# Tuning a minibinder against a bacterial N-acetyltransferase domain

The target is a bacterial N-acetyltransferase domain-containing protein.

Target sequence: MSPVYLRKPQRSDLTEIRHAYSNSIHLHRPWTYPPTDFEHYLAQEHRYFVCLKENHAIVGTFNISNIVRGYFHSAYLGYEAFYPYAGHGYMRHGLQLVLKEAFQTLNLHRLEANIQPDNLTSIRLVSNAGFVKEGFSRQYLRVGGKEWKDHERWAILNSDWTDQKYQAF

Starting binder: MSLEDLLLGRSESSYESEEARAAYRFVRRLAARGKTQYQAARLLMDRGFSDDAIIKVLFGVDDVEEEDRAFMRRLREEFARE

Computed backbone of the complex, before any changes:
Amino acid sequence: MSPVYLRKPQRSDLTEIRHAYSNSIHLHRPWTYPPTDFEHYLAQEHRYFVCLKENHAIVGTFNISNIVRGYFHSAYLGYEAFYPYAGHGYMRHGLQLVLKEAFQTLNLHRLEANIQPDNLTSIRLVSNAGFVKEGFSRQYLRVGGKEWKDHERWAILNSDWTDQKYQAF
Amino acid sequence: MSLEDLLLGRSESSYESEEARAAYRFVRRLAARGKTQYQAARLLMDRGFSDDAIIKVLFGVDDVEEEDRAFMRRLREEFARE
């Protein structure tokens, strides 16, 4: 039985999520930086909070972004764990729930995670979930307003993807 | 996250095996020299530390599972290609 569940953000989460980011700077730097607009952040359509079943605390977040349909049916995956919950396996369980959402509810074919090569904790998370390294992207993203950082492209495929426009017949 | 941040709240007594304690001491020396988690993983492997010890110290895993060992095998293969 998973110790966590996923839910969508609510405006009432503002105080908790602001504290979560403030307390987690040590976990996130130098890889990610806190949002500058938490109202926009909480309104994101495909943002999910990973919450403990026992007390409903927000222990981490996943976001699915840049969904492209047509011939792609693909998207990018982002995530952040929060102090003091990091290192307890909660994000591993949360990632399985997010993959279920992405592949069953959103019927995506592919999710990509672009990860700096030095971020071994992040690589471990996606590698253990079945993502496969597909390539290396030179100077993929400018991080923290400083350097352009190399990233590895990791991806996972939905072997059960279906073309839903024909299922009604 | 720096190695110093990764080791916050940990001490030598956080680890039960002598190998894990030795790995911890080595990583603390690397942190003092500004090494990254990536560099530390490489250096621990070069020194012959077991996958279990590396996972416990660098990834903060208390109860090492087979998927953790599988990850370390994949990481070693990647480093060997470089």

Every structure and outcome here comes from computer prediction, not from laboratory measurement.

## Binder side chains around the target's H26, L120 and R124

The first design mutates the binder with D5Q/G60L/D68Q. D5 rests against the target's H26, G60 sits in a loop without a steady partner, and D68 in helix 5 forms a salt bridge with the target's R124. The modelled interaction gets weaker than at the start, and the binder cannot be placed reliably. Losing the charge opposite R124 is a plausible cause, though the three mutations cannot be separated.

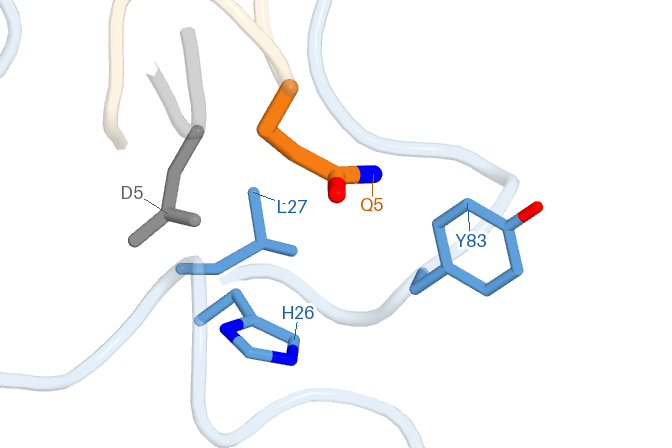
D5Q near the target's H26, L27 and Y83, with the old side chain in gray, the new one in orange and target residues in blue. Dashes in these pictures mark polar contacts in a single prediction; the text follows the consensus of the predictions, so the two can differ.

Next, again from the starting binder, comes V61E/F71S/R74Q. The loop residue V61 grazes the target's R124, while in helix 5, F71 lies against the target's I123 and R124, and R74 hydrogen-bonds to its S127. The calculation strongly disfavors this design and finds no dependable binding mode. Among other possible costs, a small polar serine probably cannot cover the surface that the ring did.

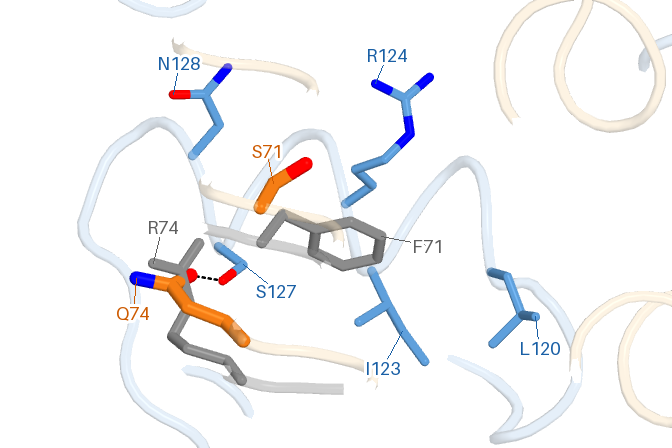
F71S and R74Q beside the target's I123, R124 and S127.

E16G/A41N/V61A changes E16, a loop residue with no lasting target contact, along with A41 and V61, which brush the target's L120 and R124 respectively. The combination is predicted to be beneficial and becomes the best design so far. N41 now packs against L120 from helix 3, while G16 and A61 add no contacts. Asparagine's longer reach may help, but its effect is not isolated.

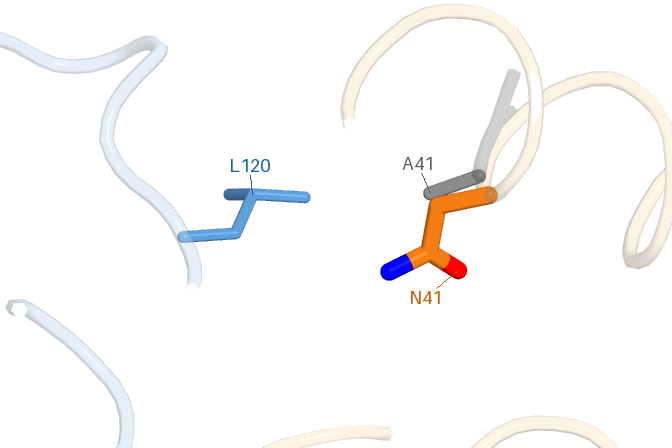
A41N next to the target's L120.

L75W puts tryptophan in place of a helix 5 leucine that also touches the target's L120. The modelled interaction gets much weaker, leaving the binder's position uncertain. Both side chains are hydrophobic, so the likely problem is the size and shape of the indole ring.

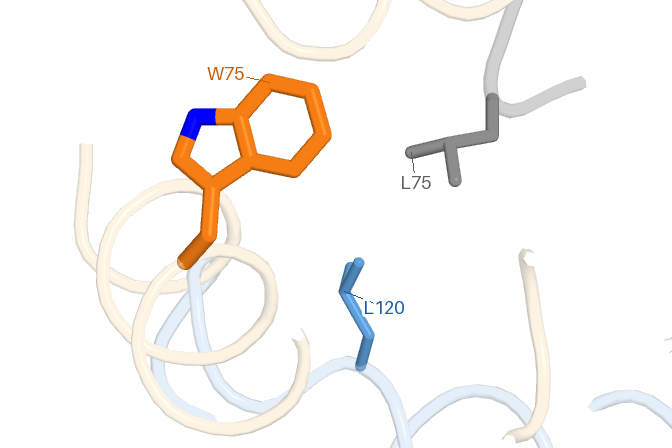
L75W laid onto the earlier design's pose, with the target's L120.

Y38Q/E67K/E78V spans helices 3 and 5. Y38 lies against the target's D118 and L120, E67 touches its N128, and E78 pairs with its K133 while sitting near its like-charged E152. The set is predicted to be strongly deleterious, and no reliable complex emerges. The lost ring, the reversed charge and the lost salt bridge could each contribute.

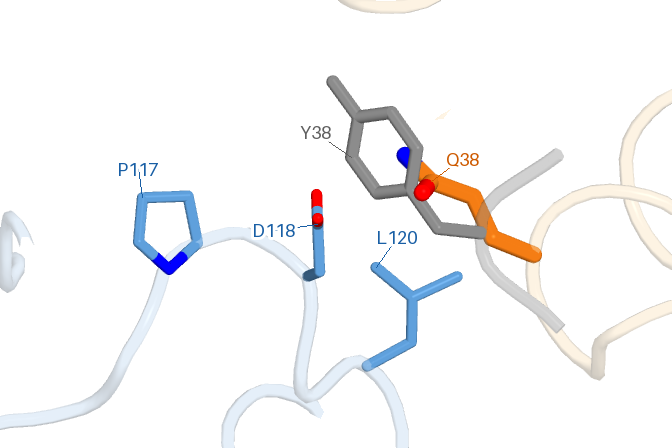
Y38Q with the target's P117, D118 and L120.

D5E lengthens the helix 1 acid that rests on the target's H26 by one carbon. The modelled interaction gets much stronger, making this the best design so far. E5 still touches H26, and the binder's M1 now does too. Farther away, the binder's D62 gains a hydrogen bond to the target's H88, and E65 a salt bridge to the target's R124. This suggests that the binder settles differently, since the contact at position 5 does not itself explain the gain.

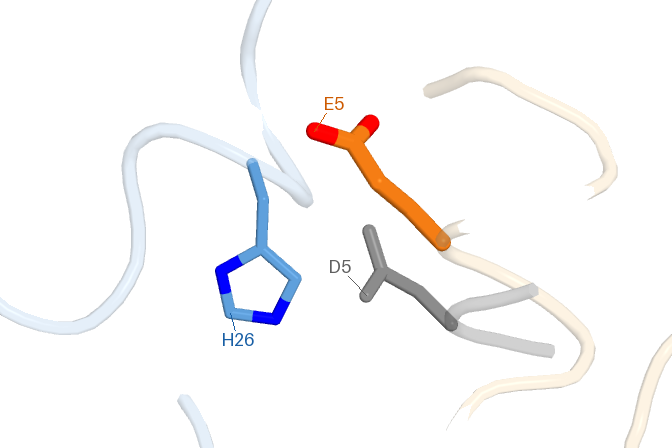
D5E beside the target's H26.

## The two ends of the binder

E5D/S14E/E78R returns aspartate to the spot against the target's H26, changes a loop serine with no steady contact, and reverses the charge facing the target's K133 and E152. The calculation favors this design, which becomes the best design so far.

R78 forms a salt bridge with E152 and a hydrogen bond to the backbone of the target's P117, although it lies near the positive K133. D5 keeps touching H26 and the binder's L8 joins it, while M1 loses both H26 and a backbone hydrogen bond to the target's R29. Arginine's reach and charge are the likeliest explanation, but it is not tested alone.

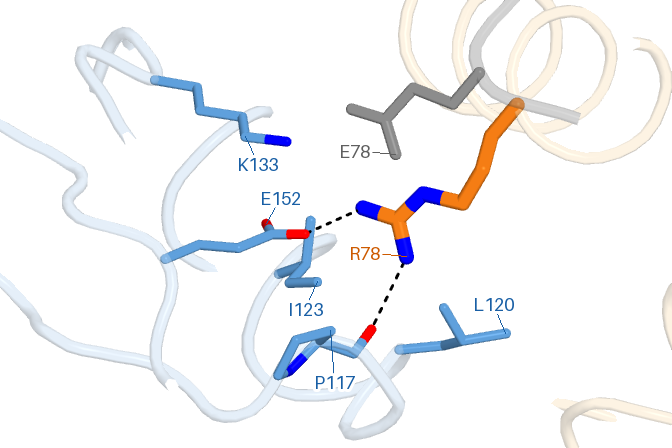
E78R among the target's P117, K133 and E152.

In M1F/A61K/D68S, the original M1 touches the target's L27, A61 skims its G87 and R124, and D68 pairs with R124 while hydrogen-bonding to the target's N128. The modelled interaction becomes far weaker, with no trustworthy placement. Removing an acid and adding a lysine near the positive R124 may both hurt, and the part played by F1 is unknown.

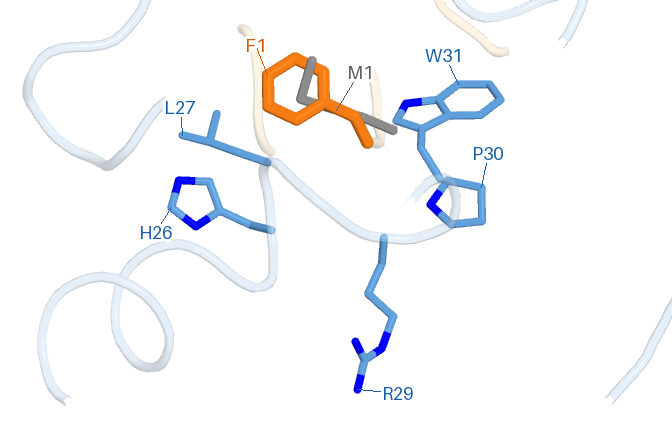
M1F near the target's H26, L27 and R29.

## Helices 4 and 5 against the target's L120 to N128

F71L swaps the ring lying on the target's I123 and R124 for a smaller, branched side chain. It is strongly disfavored by the calculation. L71 keeps R124 but loses I123. The binder also loses contacts from L8, I55 and D62 to the target's H26, R124 and G87 respectively, although R74 picks up the target's W154. Leucine seems unable to span the patch that phenylalanine covers.

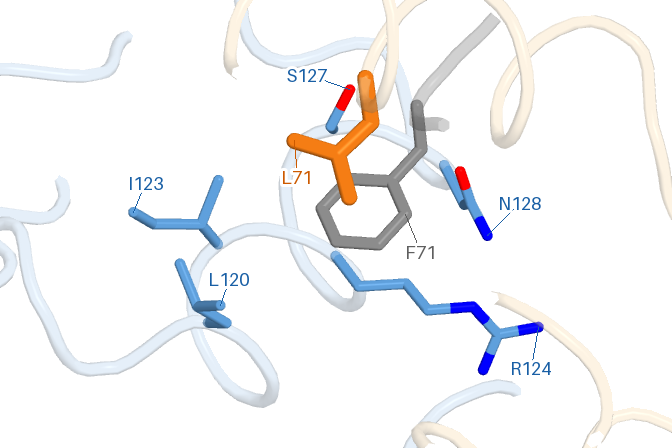
F71L facing the target's I123 and R124.

E67L replaces the glutamate that leans on the target's N128. The mutation is predicted to be highly deleterious, and the binding geometry becomes uncertain. A greasy side chain may suit this polar neighborhood poorly, though the old contact hardly explains so large a loss.

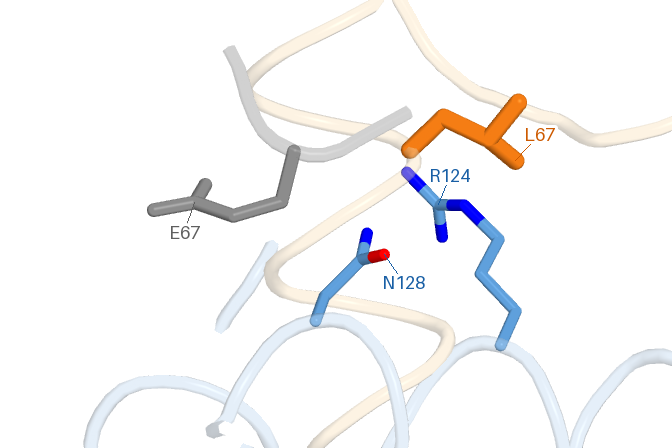
E67L overlaid on the earlier design's pose, near the target's R124 and N128.

F71Y adds a hydroxyl to the ring that covers the target's I123 and R124. The modelled interaction weakens sharply, and no convincing arrangement is found. The hydroxyl may lack room or a hydrogen-bonding partner. Together with F71L, this suggests a site that is particular about both shape and polarity.

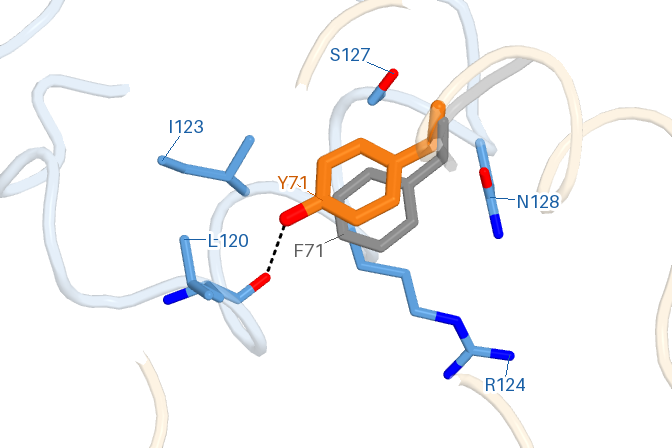
F71Y with the target's I123, R124, S127 and N128.

F59Q/D68K/F71L alters three neighbors of the target's R124. F59 in helix 4 also contacts the target's L120 and T121, D68 its N128, and F71 its I123. The calculation heavily disfavors the trio and cannot settle on a complex. F71L is already costly alone, so this says little about F59Q itself.

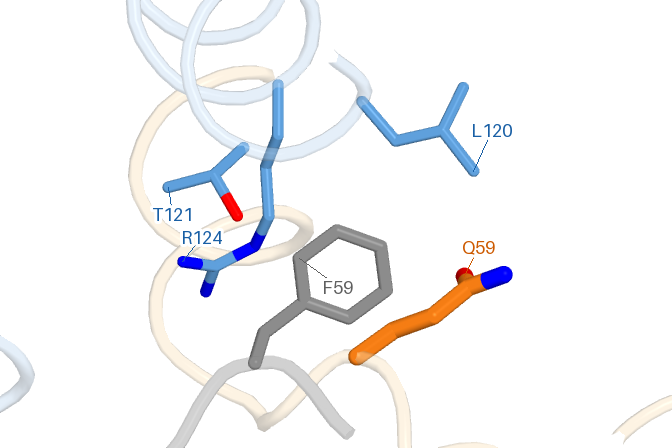
F59Q placed on the earlier design's pose, with the target's L120, T121 and R124.

D68L exchanges the aspartate that bonds with the target's R124 and N128 for a nonpolar residue of similar shape. The predicted effect is severely deleterious, with no reliable pose. Leucine can supply neither the salt bridge nor the hydrogen bond, and a need for the carboxylate would also fit the designs carrying glutamine, serine or lysine here.

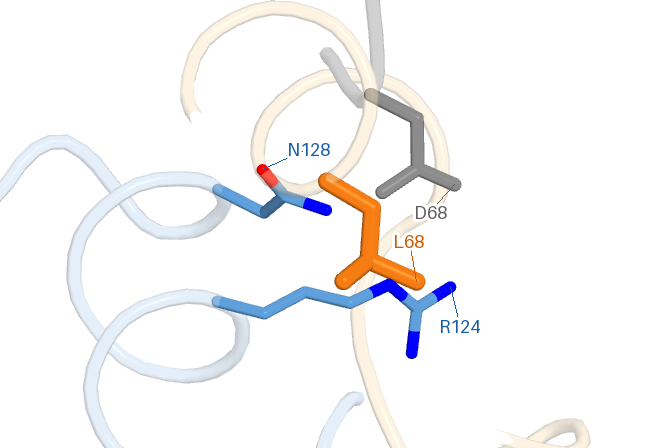
D68L on the earlier design's pose, beside the target's R124 and N128.

## Helix 3, helix 5 and the acidic loop

In Y38F/D62S/R78E, the outgoing Y38 contacts the target's D118 and L120, the loop residue D62 bonds with its G87 and H88, and R78 engages its P117 and E152. The modelled interaction gets much weaker. F38 keeps the packing, and S62 keeps the backbone bond to G87 but loses H88. E78 trades arginine's partners for a salt bridge with the target's K133, and M1 regains its bond to the target's R29. Repulsion from E152, the lost H88 contact and the missing tyrosine hydroxyl may all matter.

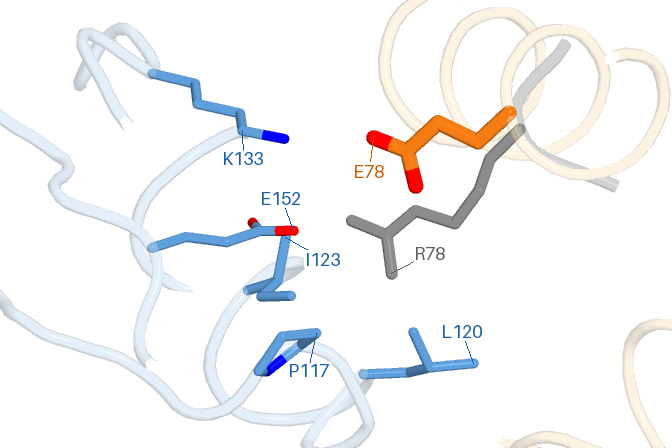
R78E near the target's P117, K133 and E152.

Y38H puts a smaller, more polar ring where tyrosine meets the target's D118 and L120. This is disfavored by the calculation. H38 only grazes those residues, and thinner packing probably explains the loss. Added contacts from M1 to the target's H26 and R29, and from R78 to D118, do not make up for it.

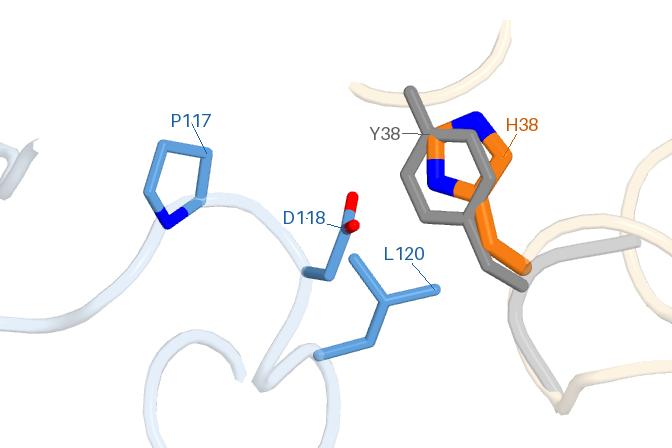
Y38H beside the target's P117, D118 and L120.

N41M/E67L/F71E changes the asparagine on the target's L120, the glutamate on its N128 and the phenylalanine on its I123 and R124. The design is predicted to be strongly deleterious, and its placement is unresolved. E67L is damaging alone and glutamate is probably a poor substitute for a hydrophobic ring, so N41M cannot be judged.

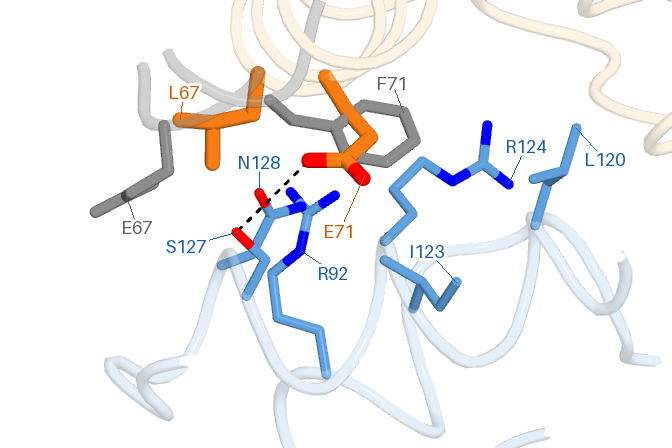
F71E and E67L with the target's R92, I123, R124 and N128.

Y38H/E65K/D68S changes the tyrosine on the target's D118 and L120, plus two acids that bond with its R124 and N128. One of them, the loop residue E65, also forms a salt bridge with the target's R92. The modelled interaction is far weaker, and no clear binding mode remains. Beyond the cost of Y38H, the arginines presumably lose acidic partners and face a repelling lysine.

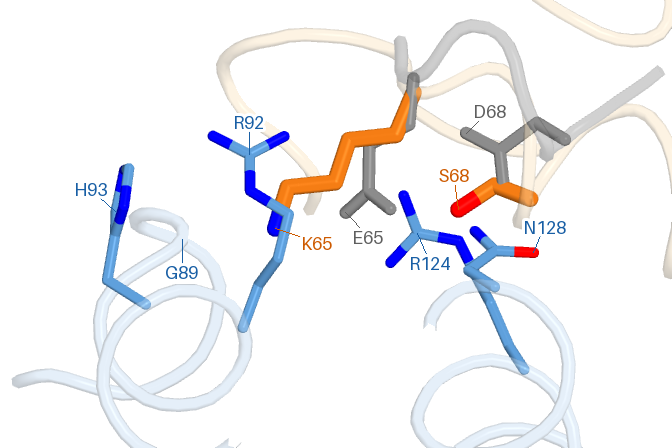
E65K and D68S laid onto the earlier design's pose, near the target's R92, R124 and N128.

L8S/A61D/R78E replaces the leucine on the target's H26, the alanine that skims its G87 and R124, and the arginine that reaches its P117 and E152. The calculation disfavors the combination. D61 gains a salt bridge with R124 and M1 recovers the target's H26 and R29, but S8 has no steady contact and D62 loses the target's G87 and H88. E78 again pairs with the target's K133, close to E152. The new salt bridges apparently do not repay what is lost around them.

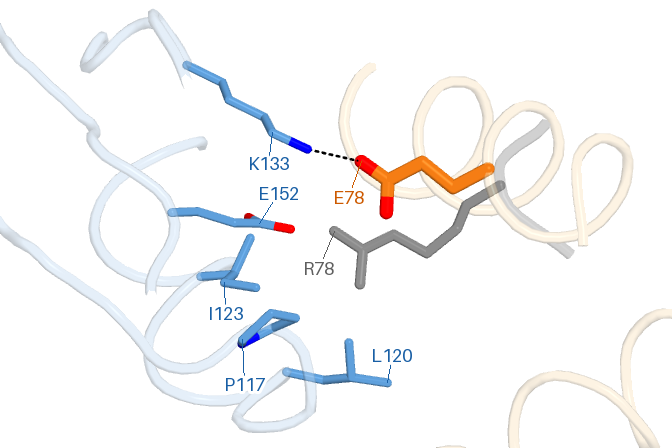
R78E with the target's P117, L120, I123, K133 and E152.

## What this target wants from a binder

The best design overall is the one produced by E5D/S14E/E78R. It differs from the start by S14E/E16G/A41N/V61A/E78R, with position 5 back at aspartate. Its modelled interaction is much stronger than the starting binder's, and its interface is predicted with confidence.

Final binder: MSLEDLLLGRSESEYGSEEARAAYRFVRRLAARGKTQYQANRLLMDRGFSDDAIIKVLFGADDVEEEDRAFMRRLRERFARE

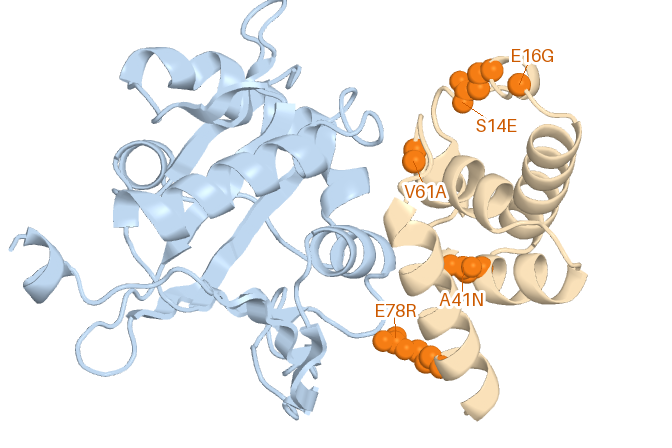
The whole final complex, with the target in pale blue, the binder in pale orange and side chains that differ from the start as orange spheres.

The predictions favor closely fitted packing on the target helix that carries L120, I123 and R124. On the binder, single mutations support phenylalanine over leucine or tyrosine at 71, leucine over tryptophan at 75, and tyrosine over histidine at 38. N41, I55 and F59 complete this surface, though none is tested alone.

Beside that patch, the predictions favor acidic binder residues facing the target's R92, R124 and N128. The evidence is most direct for E67 and D68. Support for E65, and for D62 against the target's H88, comes from contacts and combined mutations. Arginine appears preferable at binder position 78, where it reaches the target's E152 and P117. At position 5, glutamate is strongly favored in the only direct comparison, but it is never tried together with R78.

The changes to avoid, by these calculations, are stripping acids or adding lysines near the target's R92 and R124, and resizing the side chains that already fit its helix. Even a swap as conservative as F71Y can carry a large predicted cost.